Reading the interface of a minibinder for RsfS

The starting design is a helical minibinder of 73 residues, modelled against the ribosomal silencing factor RsfS from Candidatus Lambdaproteobacteria. Every structure and every effect on binding described here is a computed prediction, not a measurement.

Target sequence: MSNTKARLTPRELTQMTLEILEGVKSLDLVEIDLKGESALADFILLASGTSTAHARGIHDRVYYGLKQHGILPLGVEGESEGEWILMDYDSMILHIFTEEAREAYRFEELHQRAQQRRIE

Starting binder sequence: MSPSEEFASRILLAYLRIAYDRFRARMKEIGASPELIAEFDDLYAEYVRTWGGATIPELMAMIKEFLDRFGGV

The binder lays its first helix across the target's strands and a neighbouring helix. Near one end, its Phe7 and Ile11 rest on the target's Trp84 and Tyr105, while its Arg10 and Arg17 form salt bridges with the target's Glu81 and Glu77. In the middle, binder Tyr15 lies against target Leu40 and Ile93 and hydrogen bonds to His95 and His111. Farther along, binder Arg22 pairs with target Asp88 and Asp90. From the binder's third helix, Met60 reaches target Leu110.

Each variant changes the binder and is compared with the running best, which at first is the starting design.

Could changing Ala8 to Glu and Phe23 to Leu cost the binder some of its grip?

Result: No, the predicted grip stays about as before. Both positions are on the first helix. Glu8 keeps alanine's contact with target Tyr105 and also reaches Leu110, while the smaller Leu23 lets go of target Ala39. The gain and loss may cancel, or neither may matter much. Neither change is kept.

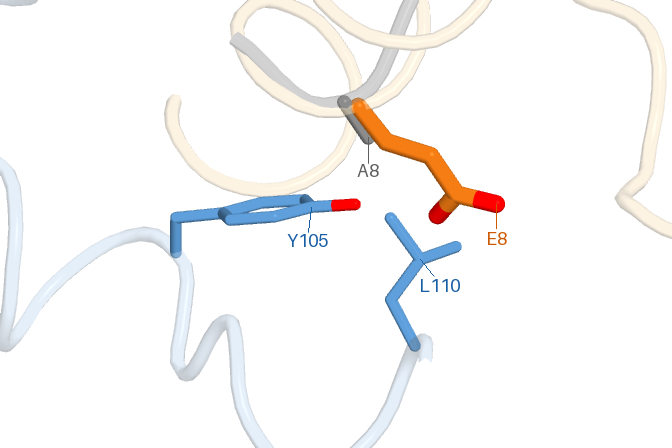
Ala8 to Glu beside target Tyr105 and Leu110, with the old side chain in gray, the new one in orange and target residues in blue. Throughout, dashed lines are the polar contacts of just the one model drawn; the text follows the consensus of the predictions, so the two can differ.

Does Leu67 to Tyr, on the third helix, improve complementarity with the target?

Result: No, predicted binding worsens. Leucine only grazes target Ser38, whereas tyrosine lies against Ala39 and Leu40. Elsewhere, binder Arg10 loses contact with target Trp84. The ring touches more of the target, but perhaps this loop cannot comfortably accommodate its bulk. Leu67 stays.

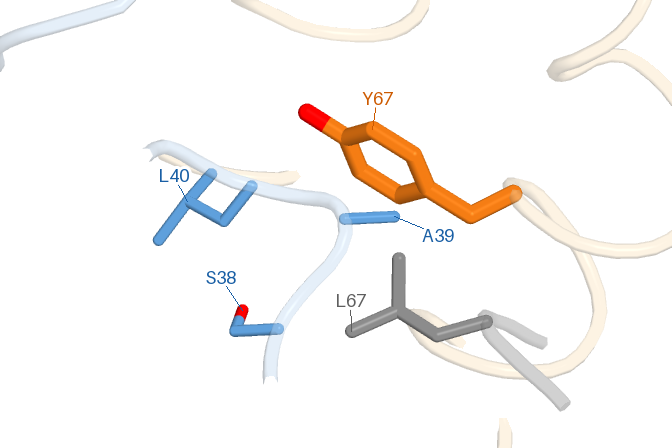
Leu67 to Tyr beside target Ser38, Ala39 and Leu40.

How would Ala19 to Phe change the interaction?

Result: It is predicted to weaken it. Ala19, on the first helix, sits at the edge of contact with target Leu40. With phenylalanine there, the binder cannot be placed reliably, so the new contacts are unknown. The gap may simply be too small for a ring. The change is dropped.

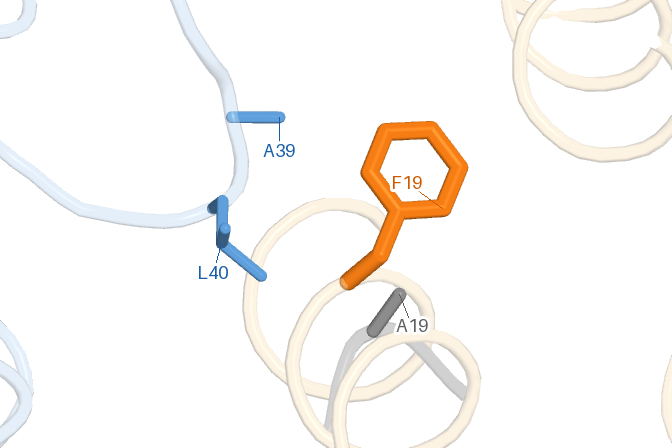
Ala19 to Phe near target Ala39 and Leu40.

What is the call on Ala19 to Val with Met60 to Pro: keep, cut or indifferent?

Result: Indifferent; predicted binding is flat. Valine makes real contact with target Leu40, suggesting that position 19 has room for a modest side chain. Pro60 gives up methionine's contact with target Leu110, and binder Tyr15 loses target Ile93. The running best stands.

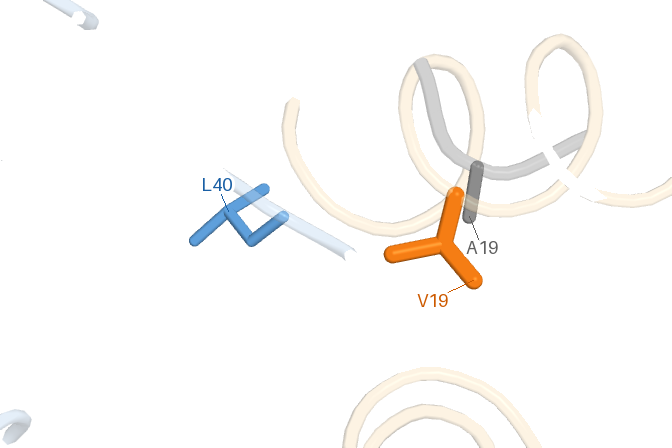
Ala19 to Val next to target Leu40.

Should we worry that Ala8 to Leu with Arg17 to Leu might harm binding?

Result: Yes, binding is predicted to worsen. Like glutamate earlier, Leu8 adds target Leu110 to the contact with Tyr105. Uncharged Leu17, however, cannot replace arginine's salt bridge with target Glu77, and binder Tyr15 again loses Ile93. The missing charge pair is a plausible cause, though the two changes are not separated. Both are dropped.

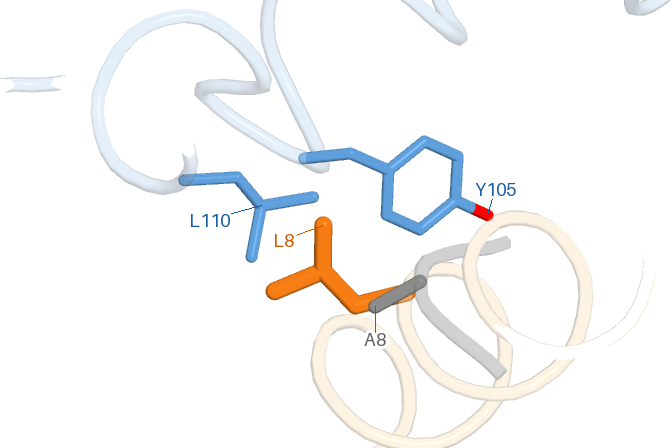
Ala8 to Leu beside target Tyr105 and Leu110.

Could Tyr15 to Phe with Arg22 to Asn loosen the binder's hold?

Result: Yes, the predicted hold loosens greatly, and no dependable pose emerges. Phenylalanine lacks the hydroxyl that tyrosine offers target His95 and His111. Asparagine has neither the charge nor the reach that arginine brings to target Asp88 and Asp90. Either loss could be responsible, and the original residues stay.

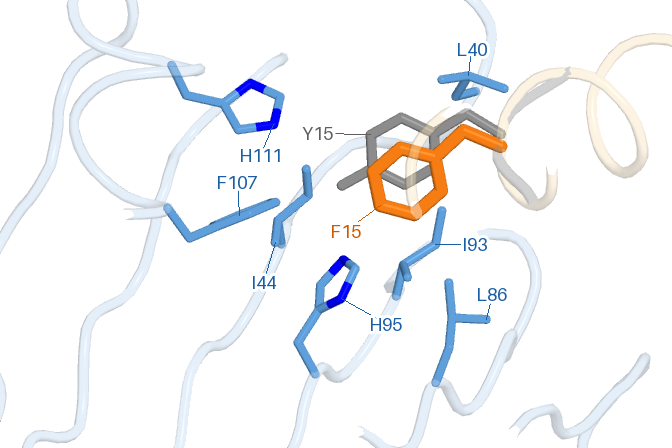
Tyr15 to Phe, laid onto the earlier design's pose, among target residues including Leu40, His95 and His111.

Does Ile63 to Val, on the third helix, make for a better fit?

Result: Yes, predicted binding improves. Neither side chain has a stable contact with the target, and the binder even loses the contacts of Tyr15 with target Ile93 and of Phe23 with target Ala39. Contacts do not explain this gain, though removing a methyl group might let the binder's helices settle differently. This variant becomes the running best, and Val63 is carried forward.

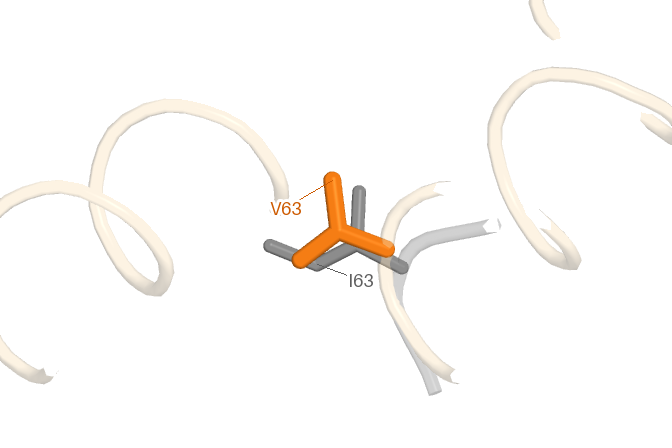
Ile63 to Val, with no target residue near enough to be drawn.

What would Glu29 to Arg with Leu59 to Gln do to the interaction?

Result: It likely would not change it, according to the prediction. Position 29 on the first helix and position 59 on the third make no lasting contact with the target before or after, which may be why a charge reversal and a polar substitution pass unnoticed. The pair is not adopted.

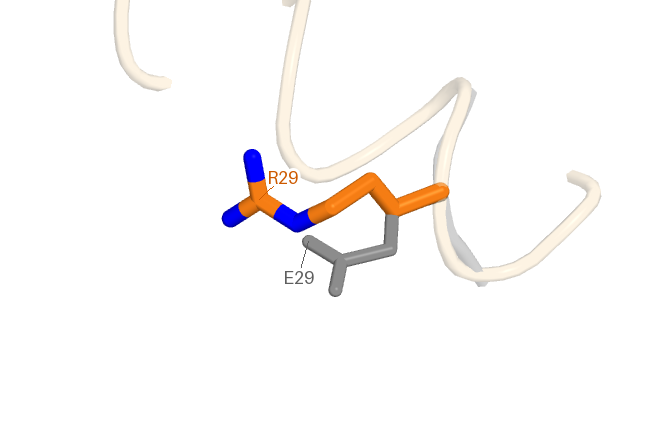
Glu29 to Arg, with the old binder laid onto the new pose and no target residue within drawing range.

Keep, cut or indifferent: Ile11 to Leu with Leu12 to Trp?

Result: Indifferent; computed binding hardly moves. Leu11 retains target Trp84 and Phe107 but gives up Phe97, Tyr105 and Leu110, and Trp12 loses leucine's contact with Leu110. Meanwhile, binder Phe7 picks up target Phe107 and binder Arg22 picks up Leu74. This hydrophobic patch seems to accept more than one arrangement. The running best is unchanged.

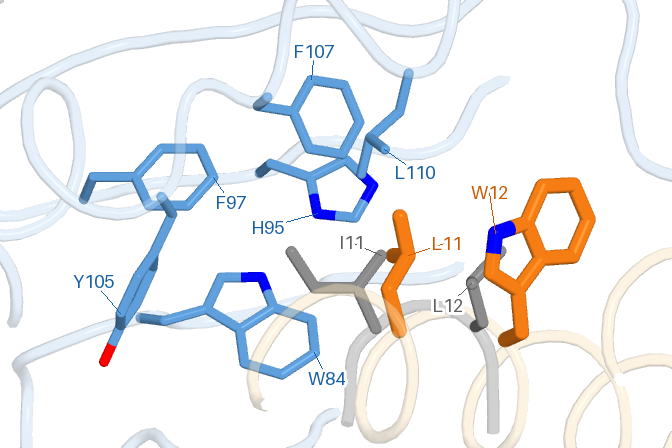
Ile11 to Leu and Leu12 to Trp near target Trp84, Tyr105, Phe107 and Leu110.

Is there reason to fear that Phe7 to Ala will damage binding?

Result: No, it seems to leave predicted binding alone. Phenylalanine touches target Trp84 and Tyr105, while alanine keeps only Tyr105. A ring against tryptophan looks valuable, yet this one apparently contributes little overall. Phe7 remains in the running best.

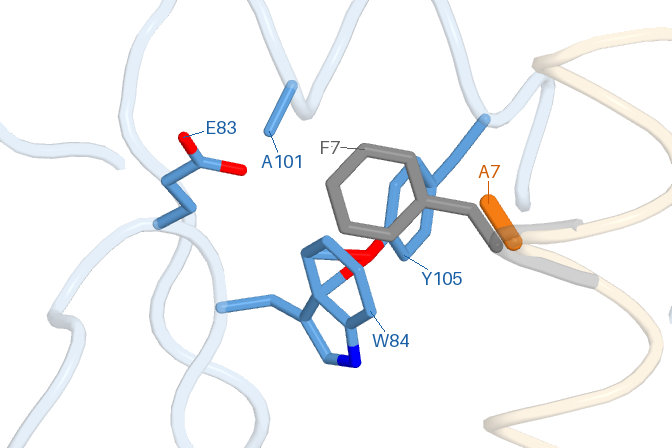
Phe7 to Ala near target Glu83, Trp84, Ala101 and Tyr105.

Could Arg10 to Lys with Arg22 to Asn cost the binder its grip?

Result: Yes, the predicted grip is much looser. Lys10 still touches target Trp84 but forms no salt bridge with Glu81. Asn22 merely brushes target Leu74, losing the salt bridges to Asp88 and Asp90 and the hydrogen bonds to the backbone of Leu40 and Asp90. Binder Tyr15 also parts from target His111. Asn22 has now appeared in two large setbacks, which casts suspicion on it without isolating it. Both arginines stay.

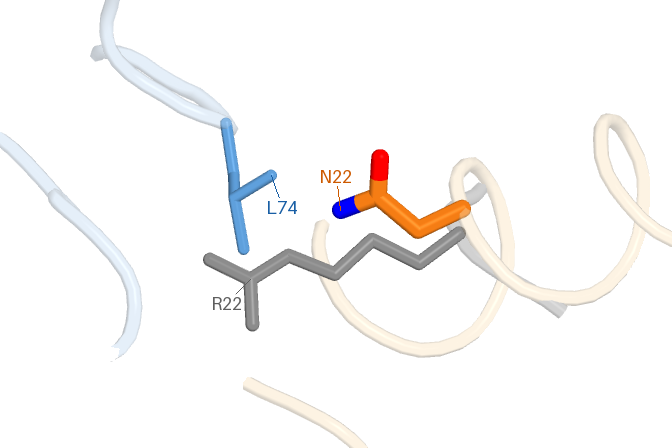
Arg22 to Asn near target Leu74, with the old binder laid onto the new pose.

Does Arg10 to Gln with Leu67 to Tyr improve complementarity?

Result: No, modelled binding worsens. Neutral Gln10 loses the salt bridge with target Glu81 and scarcely reaches Trp84. Leu67 touches target Leu40 in the running best, and tyrosine extends that contact to Ala39. Since Tyr67 was unfavourable by itself earlier, the decline cannot be pinned on Gln10. Neither is kept.

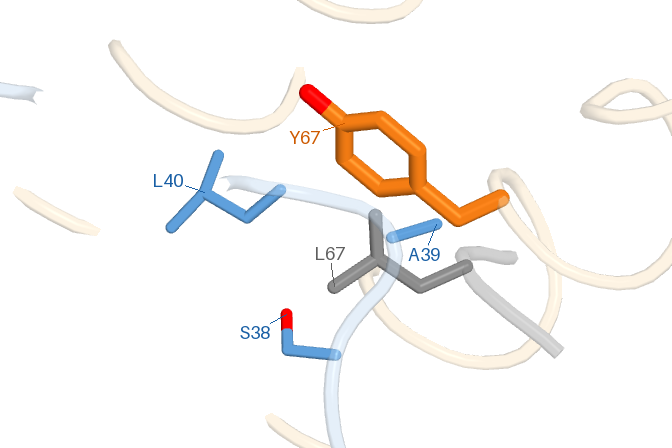
Leu67 to Tyr alongside target Ser38, Ala39 and Leu40.

How would Leu12 to Ile with Leu67 to Asn affect the interaction?

Result: It is expected to weaken it. Ile12, branched nearer the backbone, almost loses target Leu110, and polar Asn67 leaves target Leu40. Hydrophobic contact thins in both places, although the earlier Trp12 variant lost that Leu110 contact at no evident cost. Both leucines stay.

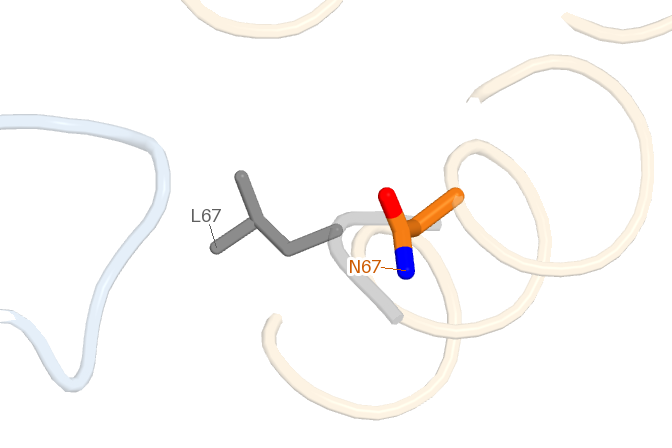
Leu67 to Asn, with the old binder laid onto the new pose and no target residue close enough to show.

What is the verdict on Phe7 to Met with Leu12 to Thr?

Result: Cut; predicted binding worsens. Met7 keeps target Trp84 and Tyr105 and adds Glu83, but the small, polar Thr12 no longer reaches Leu110. Binder Ile11 loses Leu110 too, and Tyr15 loses its hydrogen bond and packing with target His111. This wider loosening along the target's helix may explain the decline, whichever change causes it.

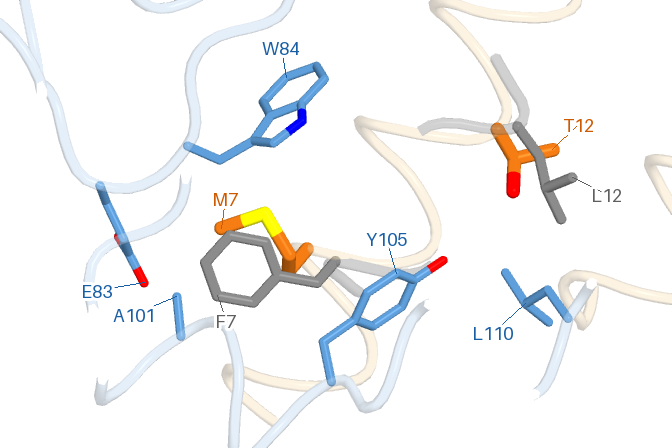
Phe7 to Met and Leu12 to Thr near target Glu83, Trp84, Tyr105 and Leu110.

Should Tyr15 to His with Arg22 to Met be a worry?

Result: Yes, binding is predicted to worsen sharply. His15 still hydrogen bonds to target His95 and His111, but it leaves Leu40 for Ile44 and Phe107 as the binder shifts. Met22 is long but uncharged, and retains none of arginine's contacts around target Asp88 and Asp90. The histidine hydrogen bonds alone appear insufficient to sustain the interface. The variant is discarded.

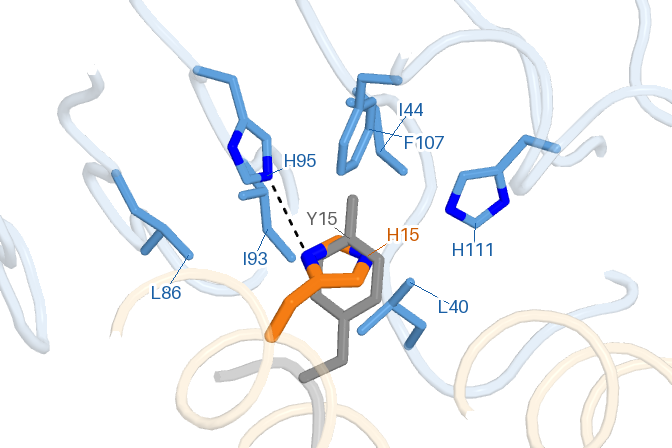
Tyr15 to His among target residues including Leu40, Ile44, His95, Phe107 and His111.

With Val63 in place, could Leu67 to Tyr by itself cost the binder some grip?

Result: Yes, the predicted grip loosens. Tyrosine touches target Ala39 as well as leucine's partner Leu40, and binder Tyr15 regains target Ile93. The added contacts do not account for the decline, but it matches the outcome in the starting design, suggesting that tyrosine suits this position poorly. Leu67 is retained.

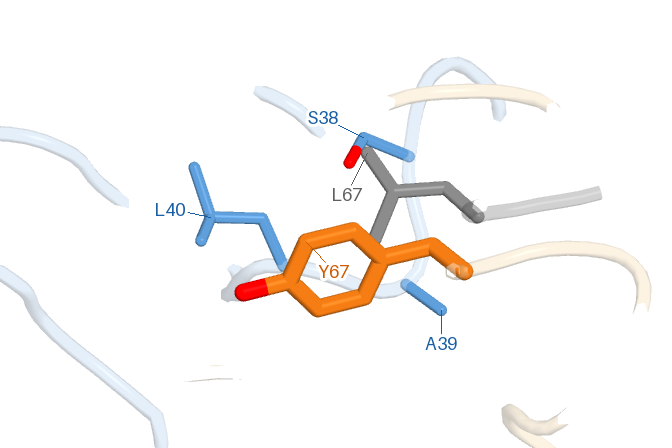
Leu67 to Tyr in the Val63 design, beside target Ser38, Ala39 and Leu40.

Does Phe7 to Tyr improve the fit with the target?

Result: No, predicted binding is essentially unchanged. With its added hydroxyl, the ring keeps target Tyr105 and trades Trp84 for Ala104. As with alanine, losing Trp84 from this position seems to cost little. The running best stands.

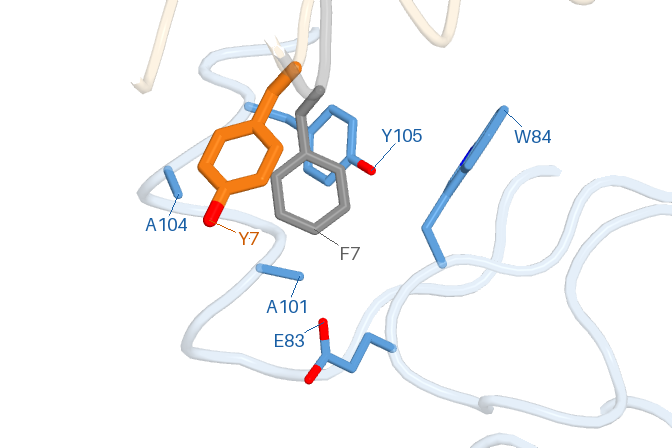
Phe7 to Tyr near target Trp84, Ala104 and Tyr105.

How would Arg10 to Asn with Tyr15 to Arg change the interaction?

Result: It is predicted to weaken it greatly, and the binder's placement becomes uncertain. Asn10 cannot form arginine's salt bridge with target Glu81. Arg15 brings a flexible, charged side chain where a ring lay against target Leu40, His95 and His111. That is probably a poor match, though the blame cannot be divided. Both changes are dropped.

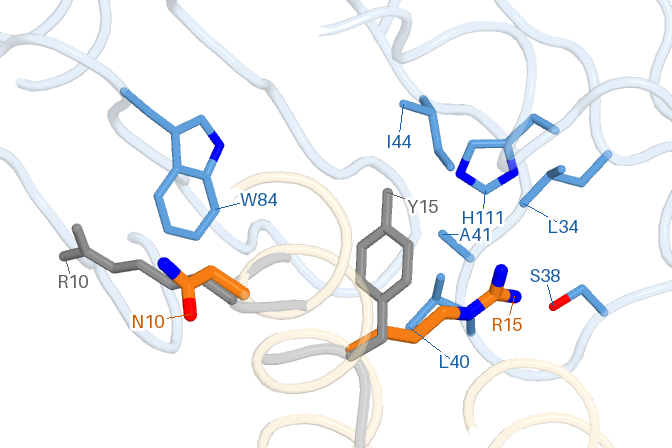
Tyr15 to Arg and Arg10 to Asn, laid onto the earlier design's pose, near target residues including Leu40, Trp84 and His111.

Keep, cut or indifferent: Phe7 to Ala with Leu59 to Gln?

Result: Keep; predicted binding improves greatly. The binder shifts, and position 7 trades target Trp84 and Tyr105 for Glu81. Binder Ala8 now rests on Trp84, Ser4 hydrogen bonds to target Glu83, and Ile11 moves from target Phe107 and Leu110 toward Leu86. Gln59, like leucine before it, makes no stable target contact.

Ala7 alone made little difference, as did Gln59 alongside Arg29, so the gain seems to need the combination. Perhaps removing the ring frees the first helix to move while glutamine alters the binder's own packing. This variant becomes the running best.

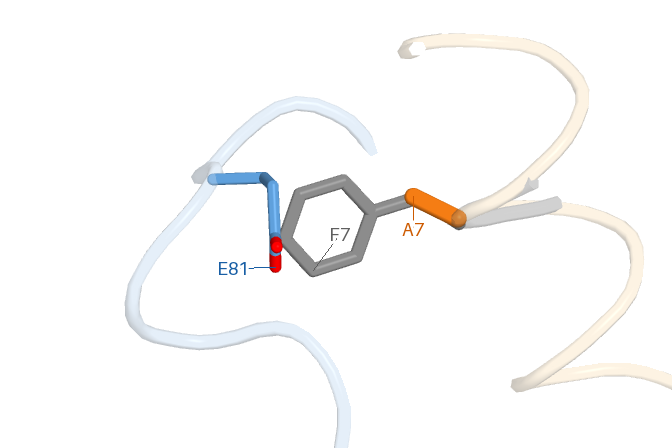
Phe7 to Ala beside target Glu81, with the old binder laid onto the new pose.

The best design overall thus carries Phe7 to Ala, Leu59 to Gln and Ile63 to Val. It is predicted to bind far better than the starting design, with a confidently modelled interface.

Final binder sequence: MSPSEEAASRILLAYLRIAYDRFRARMKEIGASPELIAEFDDLYAEYVRTWGGATIPEQMAMVKEFLDRFGGV

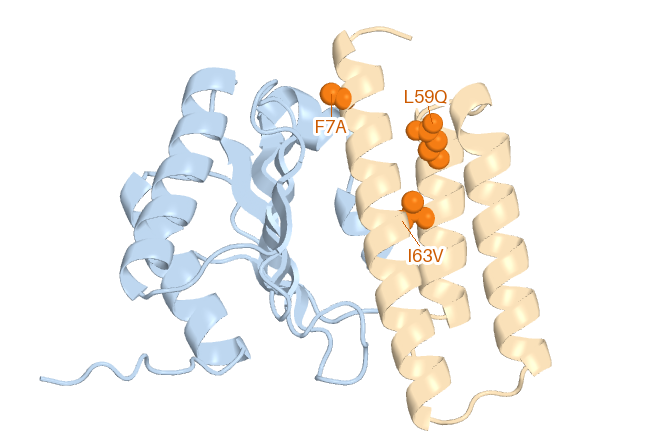
The whole final complex, with the target in pale blue, the binder in pale orange and side chains that differ from the start as orange spheres.

The predictions favor a helix anchored by Tyr15 and Arg22. Position 15 suits an aromatic ring with a hydroxyl, nestled among target Leu40, Leu86, Ile93, His95 and Phe107 and hydrogen bonded to His111. Position 22 suits a long, positive side chain that pairs with target Asp88 and Asp90 and bonds to the nearby backbone. Every variant replacing either residue fares far worse, although each also carries a second change.

Around these anchors, the best model has aliphatic binder residues at 8, 11, 12 and 18 covering target Trp84 and Leu86, with Arg10 paired to target Glu81. The binder's third helix adds Ile56 against target Tyr105, Met60 and Val63 against Leu110, and a salt bridge from Asp68 to Arg113.

The predictions argue against phenylalanine at binder position 19 and tyrosine at 67 and, less firmly, against removing the charge at 10 or 17 or placing isoleucine or threonine at 12. They favor a small residue at 7 together with glutamine at 59, and valine at 63. On this target, extra contact is no guarantee of better predicted binding, and the gains come from changes that appear to adjust how the binder sits.